The target is a DUF4347 domain-containing protein from Alphaproteobacteria, possibly just one domain of it. The site is mostly loops, including those carrying H86, E130 and P158, along with helix residues S11 and D12 and strand residues such as D9, Q93 and L155 to N157.

Target sequence: MGVIVTVIDDSDRVGIAASVTRIGELYMTSVANMVANVLGFLATYTPPPPSPADVLAYSLSHGRLSAPPMPAAGTTKMSKLNVLDHGNTSGLQIGTDWVSTGSFARFQSEFARLTPKFESGAYVHLAHCEAGMNIRLMEMFADTFGVPVVAGRGLTNPVYRANTGNYVRVYPARAGSRPASDTFFWGPSSQ

Starting nanobody: QVQLVESGGGLVQAGGSLRLSCAASGRTDIIFGTGWFRQAPGKEREIVGAISRSGRRTYYADSVRGRVTISRDYAQNTVYLQMNSLKPEDTAVYYCAASLFFLSSRGLDPEHVNYWGQGTQVTVSS

Predicted starting complex, target first:
Amino acid sequence: MGVIVTVIDDSDRVGIAASVTRIGELYMTSVANMVANVLGFLATYTPPPPSPADVLAYSLSHGRLSAPPMPAAGTTKMSKLNVLDHGNTSGLQIGTDWVSTGSFARFQSEFARLTPKFESGAYVHLAHCEAGMNIRLMEMFADTFGVPVVAGRGLTNPVYRANTGNYVRVYPARAGSRPASDTFFWGPSSQ
Amino acid sequence: QVQLVESGGGLVQAGGSLRLSCAASGRTDIIFGTGWFRQAPGKEREIVGAISRSGRRTYYADSVRGRVTISRDYAQNTVYLQMNSLKPEDTAVYYCAASLFFLSSRGLDPEHVNYWGQGTQVTVSS
Repeated sequence: MGVIVTVIDDSDRVGIAASVTRIGELYMTSVANMVANVLGFLATYTPPPPSPADVLAYSLSHGRLSAPPMPAAGTTKMSKLNVLDHGNTSGLQIGTDWVSTGSFARFQSEFARLTPKFESGAYVHLAHCEAGMNIRLMEMFADTFGVPVVAGRGLTNPVYRANTGNYVRVYPARAGSRPASDTFFWGPSSQ
Repeated sequence: QVQLVESGGGLVQAGGSLRLSCAASGRTDIIFGTGWFRQAPGKEREIVGAISRSGRRTYYADSVRGRVTISRDYAQNTVYLQMNSLKPEDTAVYYCAASLFFLSSRGLDPEHVNYWGQGTQVTVSS
């Protein structure tokens, strides 16, 4: 039910004609711009109409020919947020902003504007080089967003959305404790 | 496909300066990191420095930090390596490198460099 949103540094845009935009792929120039663009996209997003298979399944369960109701525009939440930019073991870039454990507090209130926009079971993928090496920063993101954060430990190829290392998943703290992080392998096509 | 053409190498006296250029052509829209490696005779190829596509991230190896600057000219698709206070140990073939990968803690990883230039010789005499 939720939508996948992917945010790409505008200066790293692949040289494809600007008129060819994938649904949920956005560009950003800063943390504030990223947040504004994500919120703006969600405010007007409507899901695609149900497929013939969805209509058939719904009709069968209801004993008559009918379609599932469409949600109102702007009510869809994110199932996943991907953020694509440069990074290293000390921090990560979001447009012109450098986000690290030392600078996170400057951006925390902007990031927190996205927190209510994640659906149950959503997560954030930080597709930055070596971001999975910085567990403390991942924890800060997870605690702010209230959802798990995933990042690879190796190098990121933004064209294929792949990472050369294993992935780490970090969970938000709750009730004064934090679930243990996971490490897992995720192939290029799993994104 | 991407082609990289280096220029600006040559002979220079110790303490002198050189500026190397790397002109890129072809599918440069998929290049996210560009940098310079060097290889002296009998030694392994080593990174000198790297710059991200936007120019906002740079990396310099410790052996050259403070003596080199990497910059970009976006209109010309050209990356420059300005080398100052040159020493005889800077003598090497210098290679331009381009990568499909984002820059990391160590700039570019040579195993993930996708395109290499032909190299340009820099010789620093005492």

Numbering is sequential along each chain, not by an antibody scheme. Every structure and binding outcome here is computed rather than measured. Mutations are always in the nanobody, and each candidate is compared with the current lead, at first the starting design.

What does D109R do in CDR3? Computed binding goes down. D109 only grazes the target's L155, and the arginine version has no reliable pose, so the contacts cannot say why reversing the charge is unfavorable.

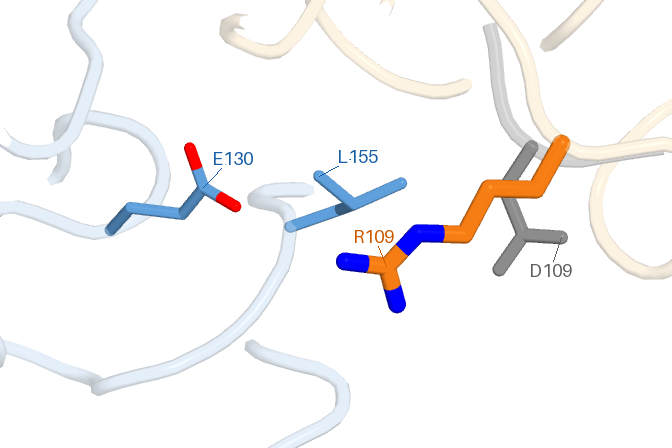
D109R is shown near target E130 and L155, with the old side chain gray, the new one orange and target residues blue. These views use one predicted model apiece and draw its polar contacts as dashes; a bond that most other predictions lack is treated as absent in the text.

How does F102W+S104T fare in the same loop? It scores below the current lead. F102 nestles among target D12, L84, D85, H86, T156 and P158, while S104 rests against E130. Both replacements are bulkier and may crowd the site, but the pose is uncertain and neither can be blamed alone.

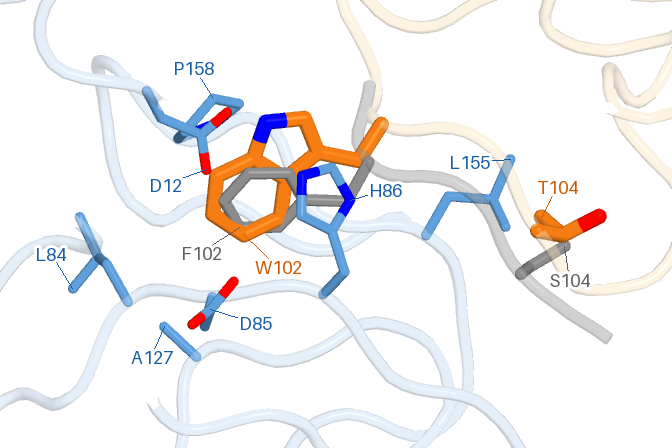
F102W+S104T is shown with target D12, L84, D85, H86 and P158.

What about F102A+S105L, also in CDR3? The pair is expected to hurt. Alanine removes the ring at 102, and leucine lacks the hydroxyl of S105, a residue that hydrogen-bonds to target T89 and E130. Either loss could matter, and no dependable pose emerges.

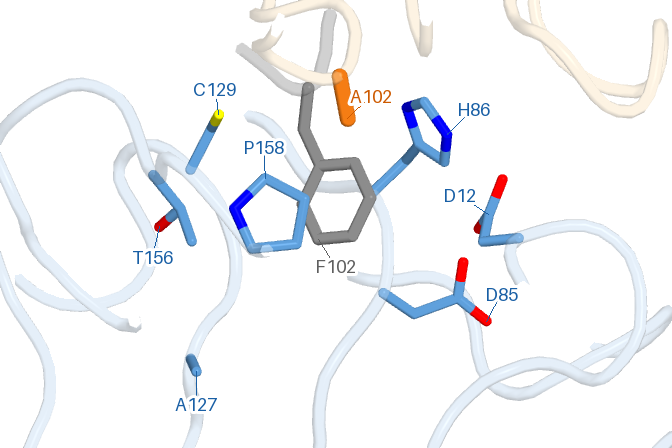
F102A is laid onto the earlier design's pose, with target D12, H86, T156 and P158.

Where does L103G+D109Y leave CDR3? Predicted binding falls, and the pose becomes uncertain. L103 hydrogen-bonds to target H86 through its backbone, and D109 skims L155. Glycine could keep that bond but might loosen the loop; its effect cannot be separated from the tyrosine's.

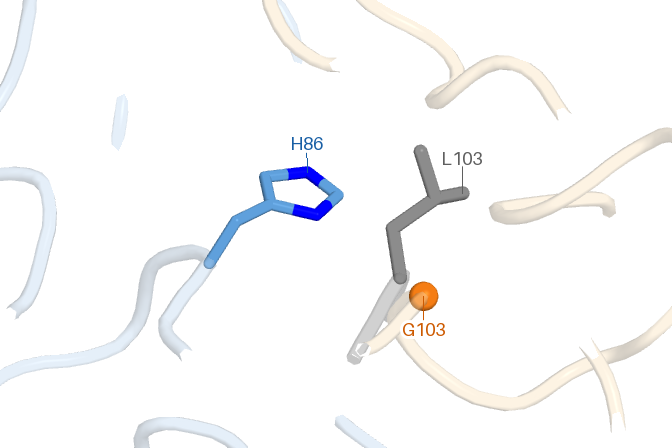
L103G is shown beside target H86.

What comes of F32M+S104R, spanning CDR1 and CDR3? This candidate scores below the current lead and cannot be placed reliably. F32 lies against target D12, P158 and V159, and methionine gives up its flat ring. Arginine might complement the target's E130, but may be too large for the space S104 occupies.

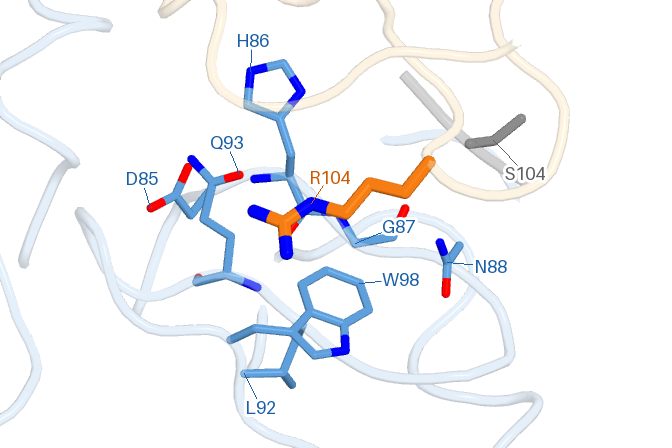
S104R is laid onto the earlier design's pose, with target H86, G87, N88 and Q93.

And F32Y on its own? It is predicted to diminish binding. Tyrosine keeps the ring and adds only a hydroxyl, which may sit poorly near the target's nonpolar P158 and V159. With no trustworthy pose, that remains an inference.

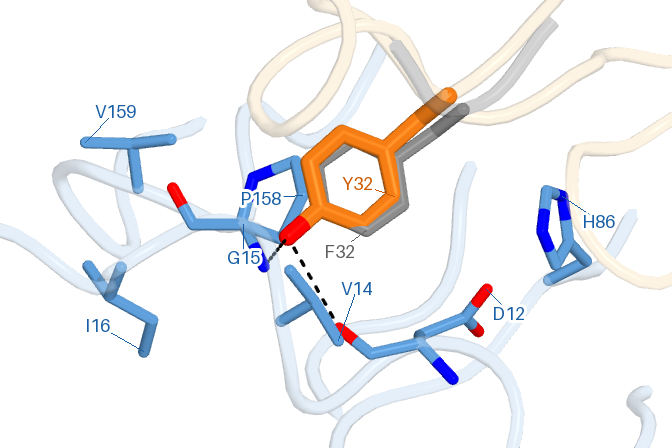
F32Y is shown with target D12, I16, P158 and V159.

What happens with S54I in CDR2? Computed binding drops. S54 only brushes target S11 and Q93, and the isoleucine candidate has no convincing pose. These faint contacts do not explain the result.

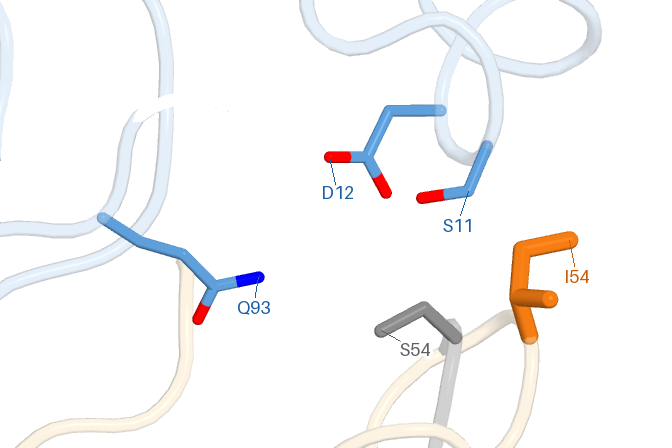
S54I is shown near target S11, D12 and Q93.

How does S104G compare in CDR3? It scores above the current lead and is carried forward. Where serine pressed on target E130, glycine lightly touches G87, N88, C129, E130 and L155. The binder's F102 now reaches C129, although R53 loses its packing on D12 and H112 on L155. Removing the side chain may let the loop settle more comfortably, consistent with the poorer candidates that carried threonine or arginine here.

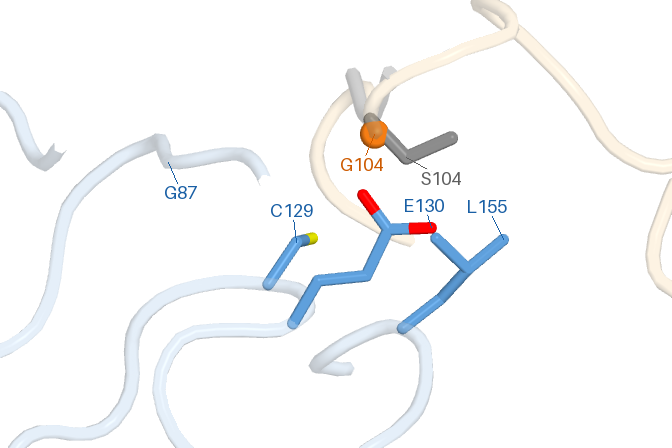
S104G is shown with target G87, C129, E130 and L155.

What does S54T do in CDR2? Computed binding is about unchanged, so the current lead stays. Threonine's extra methyl firms up the light contact with target S11, but the binder's R57 stops packing against Q93, perhaps offsetting any gain.

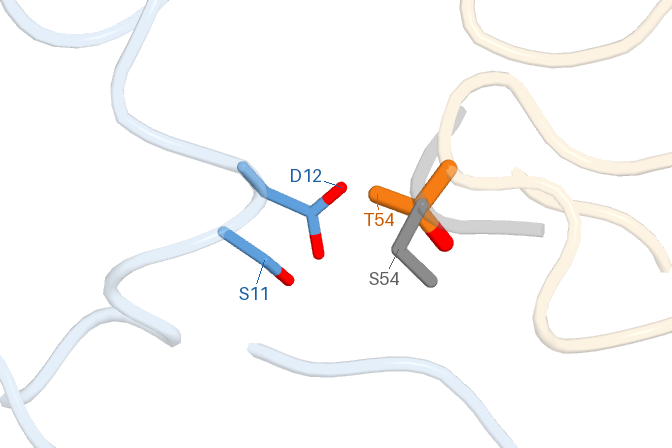
S54T is shown beside target S11 and D12.

What is the effect of D29M in CDR1? It is expected to hurt badly. In the current lead, D29 only skims target V14 and G15, and with methionine no reliable pose is found. Such light contact does not explain so large a drop, though the acidic group may help shape the loop.

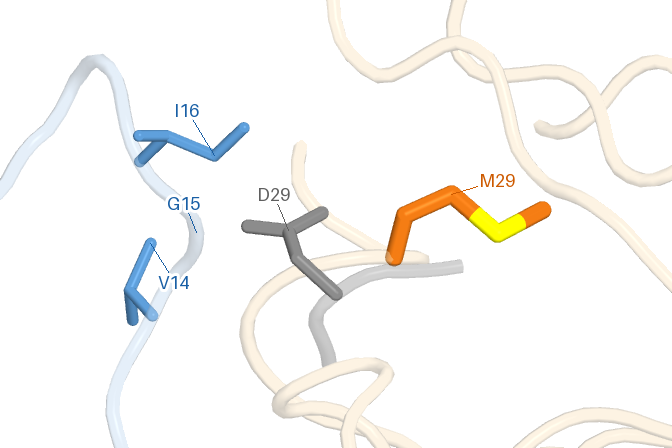
D29M is shown near target V14, G15 and I16.

How does S54I fare now that G104 is in place? It scores about level with the current lead and is not kept. Isoleucine grazes target S11 and D12, where serine grazed only S11. Elsewhere, F32 loses its packing on D12, R56 its salt bridge to D9, and R57 its packing on Q93. The same mutation scored lower earlier, so its effect seems to depend on the background.

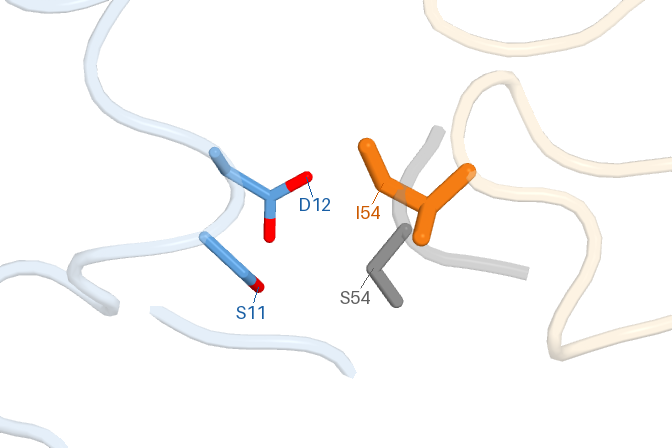
S54I is shown beside target S11 and D12.

What follows from R57N in CDR2? It is predicted to boost binding, and this candidate becomes the current lead. Arginine lay against target H86, Q93 and W98. Asparagine leaves W98, stays against H86 and hydrogen-bonds to Q93, suggesting that a short amide suits this polar patch better than a long, charged side chain.

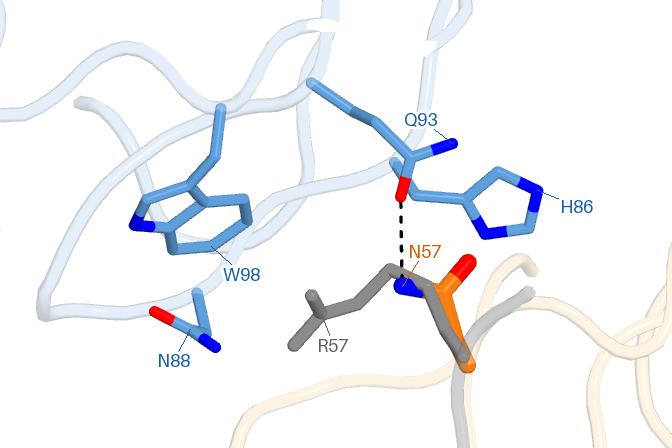
R57N is shown with target H86, N88, Q93 and W98.

What about D109Y+H112F in CDR3? Computed binding goes up, and both mutations are kept. Unlike the aspartate, which hardly met target L155, Y109 packs against L155 and E130 and hydrogen-bonds to E130. F112 keeps histidine's contact with T164 and adds L155. The rings plausibly cover the leucine while an acid near E130 is removed, but neither mutation is tested alone. D109Y's earlier setback may therefore have come from L103G or from the different background.

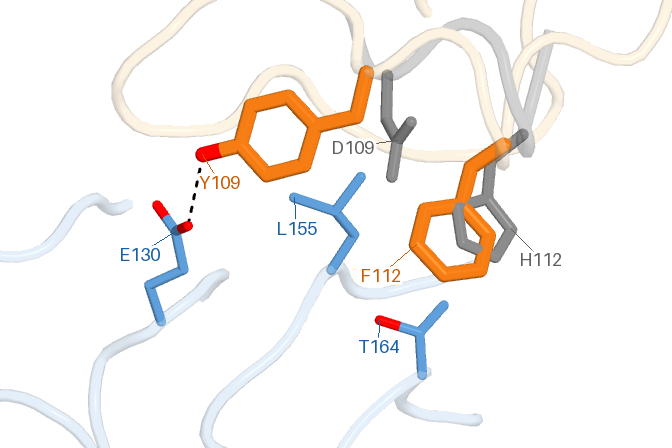
D109Y+H112F is shown with target E130, L155 and T164.

How does L100G+F102A compare in that loop? It scores far below the current lead. Position 100 only brushes the target around N157 and P158 with either residue. A102 keeps the backbone hydrogen bond to T156 and the contact with H86, but gives up packing on D12, D85, C129, T156 and P158. The missing ring is the likeliest cause, though glycine may also make the loop too flexible.

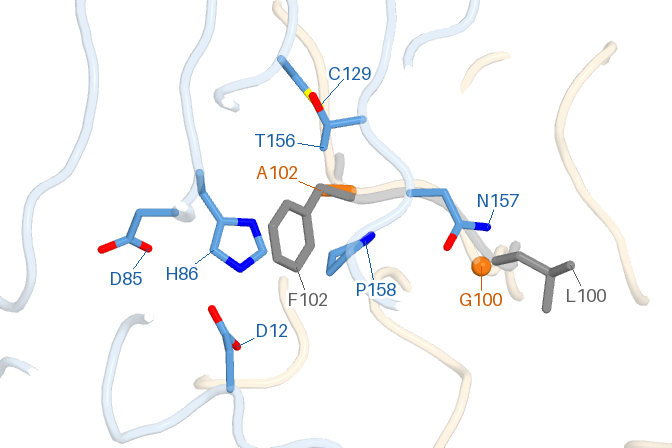
L100G+F102A is shown with target D12, D85, H86, T156 and P158.

What does D29E+F101L bring to CDR1 and CDR3? The pair is expected to help and joins the current lead. E29 keeps the negative charge and lightly touches target V14 as well as G15. L101 packs on L155, T156 and N157 as phenylalanine did, but no longer on T164. The binder's F102 also loses C129, and F112 loses L155. These contacts do not explain the gain or show which mutation supplies it.

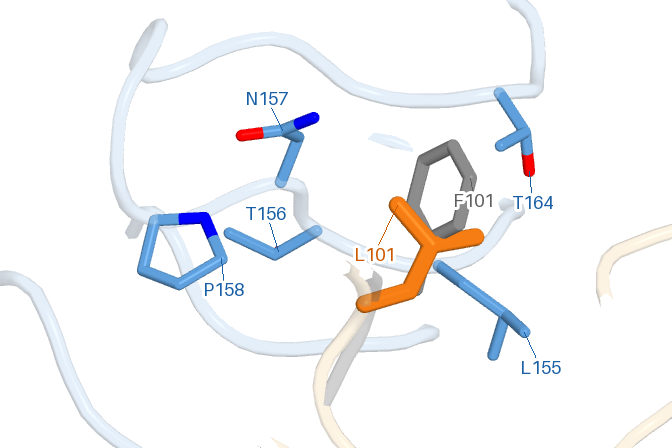
F101L is shown with target L155, T156, N157 and T164.

What happens with N57L in CDR2? Computed binding goes down, and the current lead stands. Asparagine by now hydrogen-bonds to target H86 and Q93, whereas leucine, similar in size but nonpolar, packs only against W98. F102 regains C129 and F112 regains L155, while F32 loses V159 and R53 its packing on V14. The lost hydrogen bonds probably account for the decline.

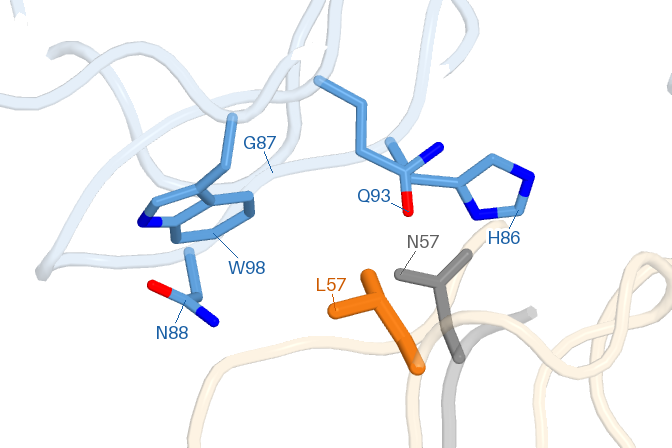
N57L is shown with target H86, N88, Q93 and W98.

The best design overall is D29E+R57N+F101L+S104G+D109Y+H112F. It scores far above the starting nanobody, and its interface is predicted with confidence.

Final sequence: QVQLVESGGGLVQAGGSLRLSCAASGRTEIIFGTGWFRQAPGKEREIVGAISRSGRNTYYADSVRGRVTISRDYAQNTVYLQMNSLKPEDTAVYYCAASLLFLGSRGLYPEFVNYWGQGTQVTVSS

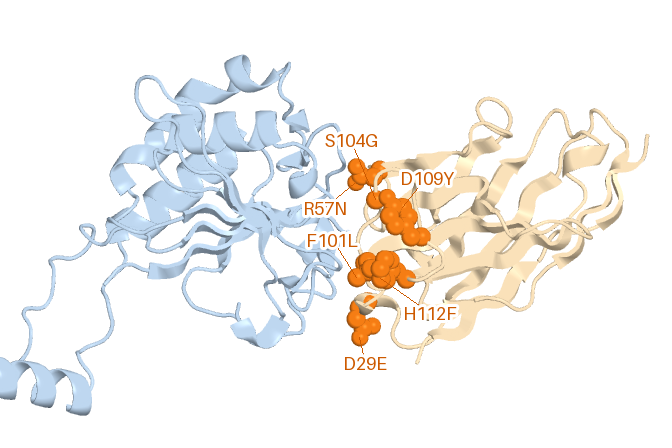
The final complex is shown with the target pale blue, the binder pale orange and the side chains that differ from the start as orange spheres.

What does this target want from a binder? The predictions favor a CDR3 with phenylalanine at 102, set among target D12, D85, H86, T156 and P158, and glycine at 104. S105 supplies hydrogen bonds to T89 and E130. Leucine at 101 lines the L155 to N157 strand, tyrosine at 109 meets E130 and L155, and phenylalanine at 112 covers T164, though these were all adopted in paired mutations.

In CDR1, the predictions favor phenylalanine at 32, against target I16, P158 and V159, and an acidic residue at 29. In CDR2, they favor asparagine at 57 for hydrogen bonds to H86 and Q93. R53 bonds to the target backbone at D12 and V14, and R56 forms a salt bridge with D9, though neither arginine was varied.

The predictions argue against methionine at 29, tyrosine at 32, leucine at 57 and arginine at 109, and show no gain from enlarging 54. Every candidate that replaces F102 or enlarges 104 also scores lower, although each carries a second mutation.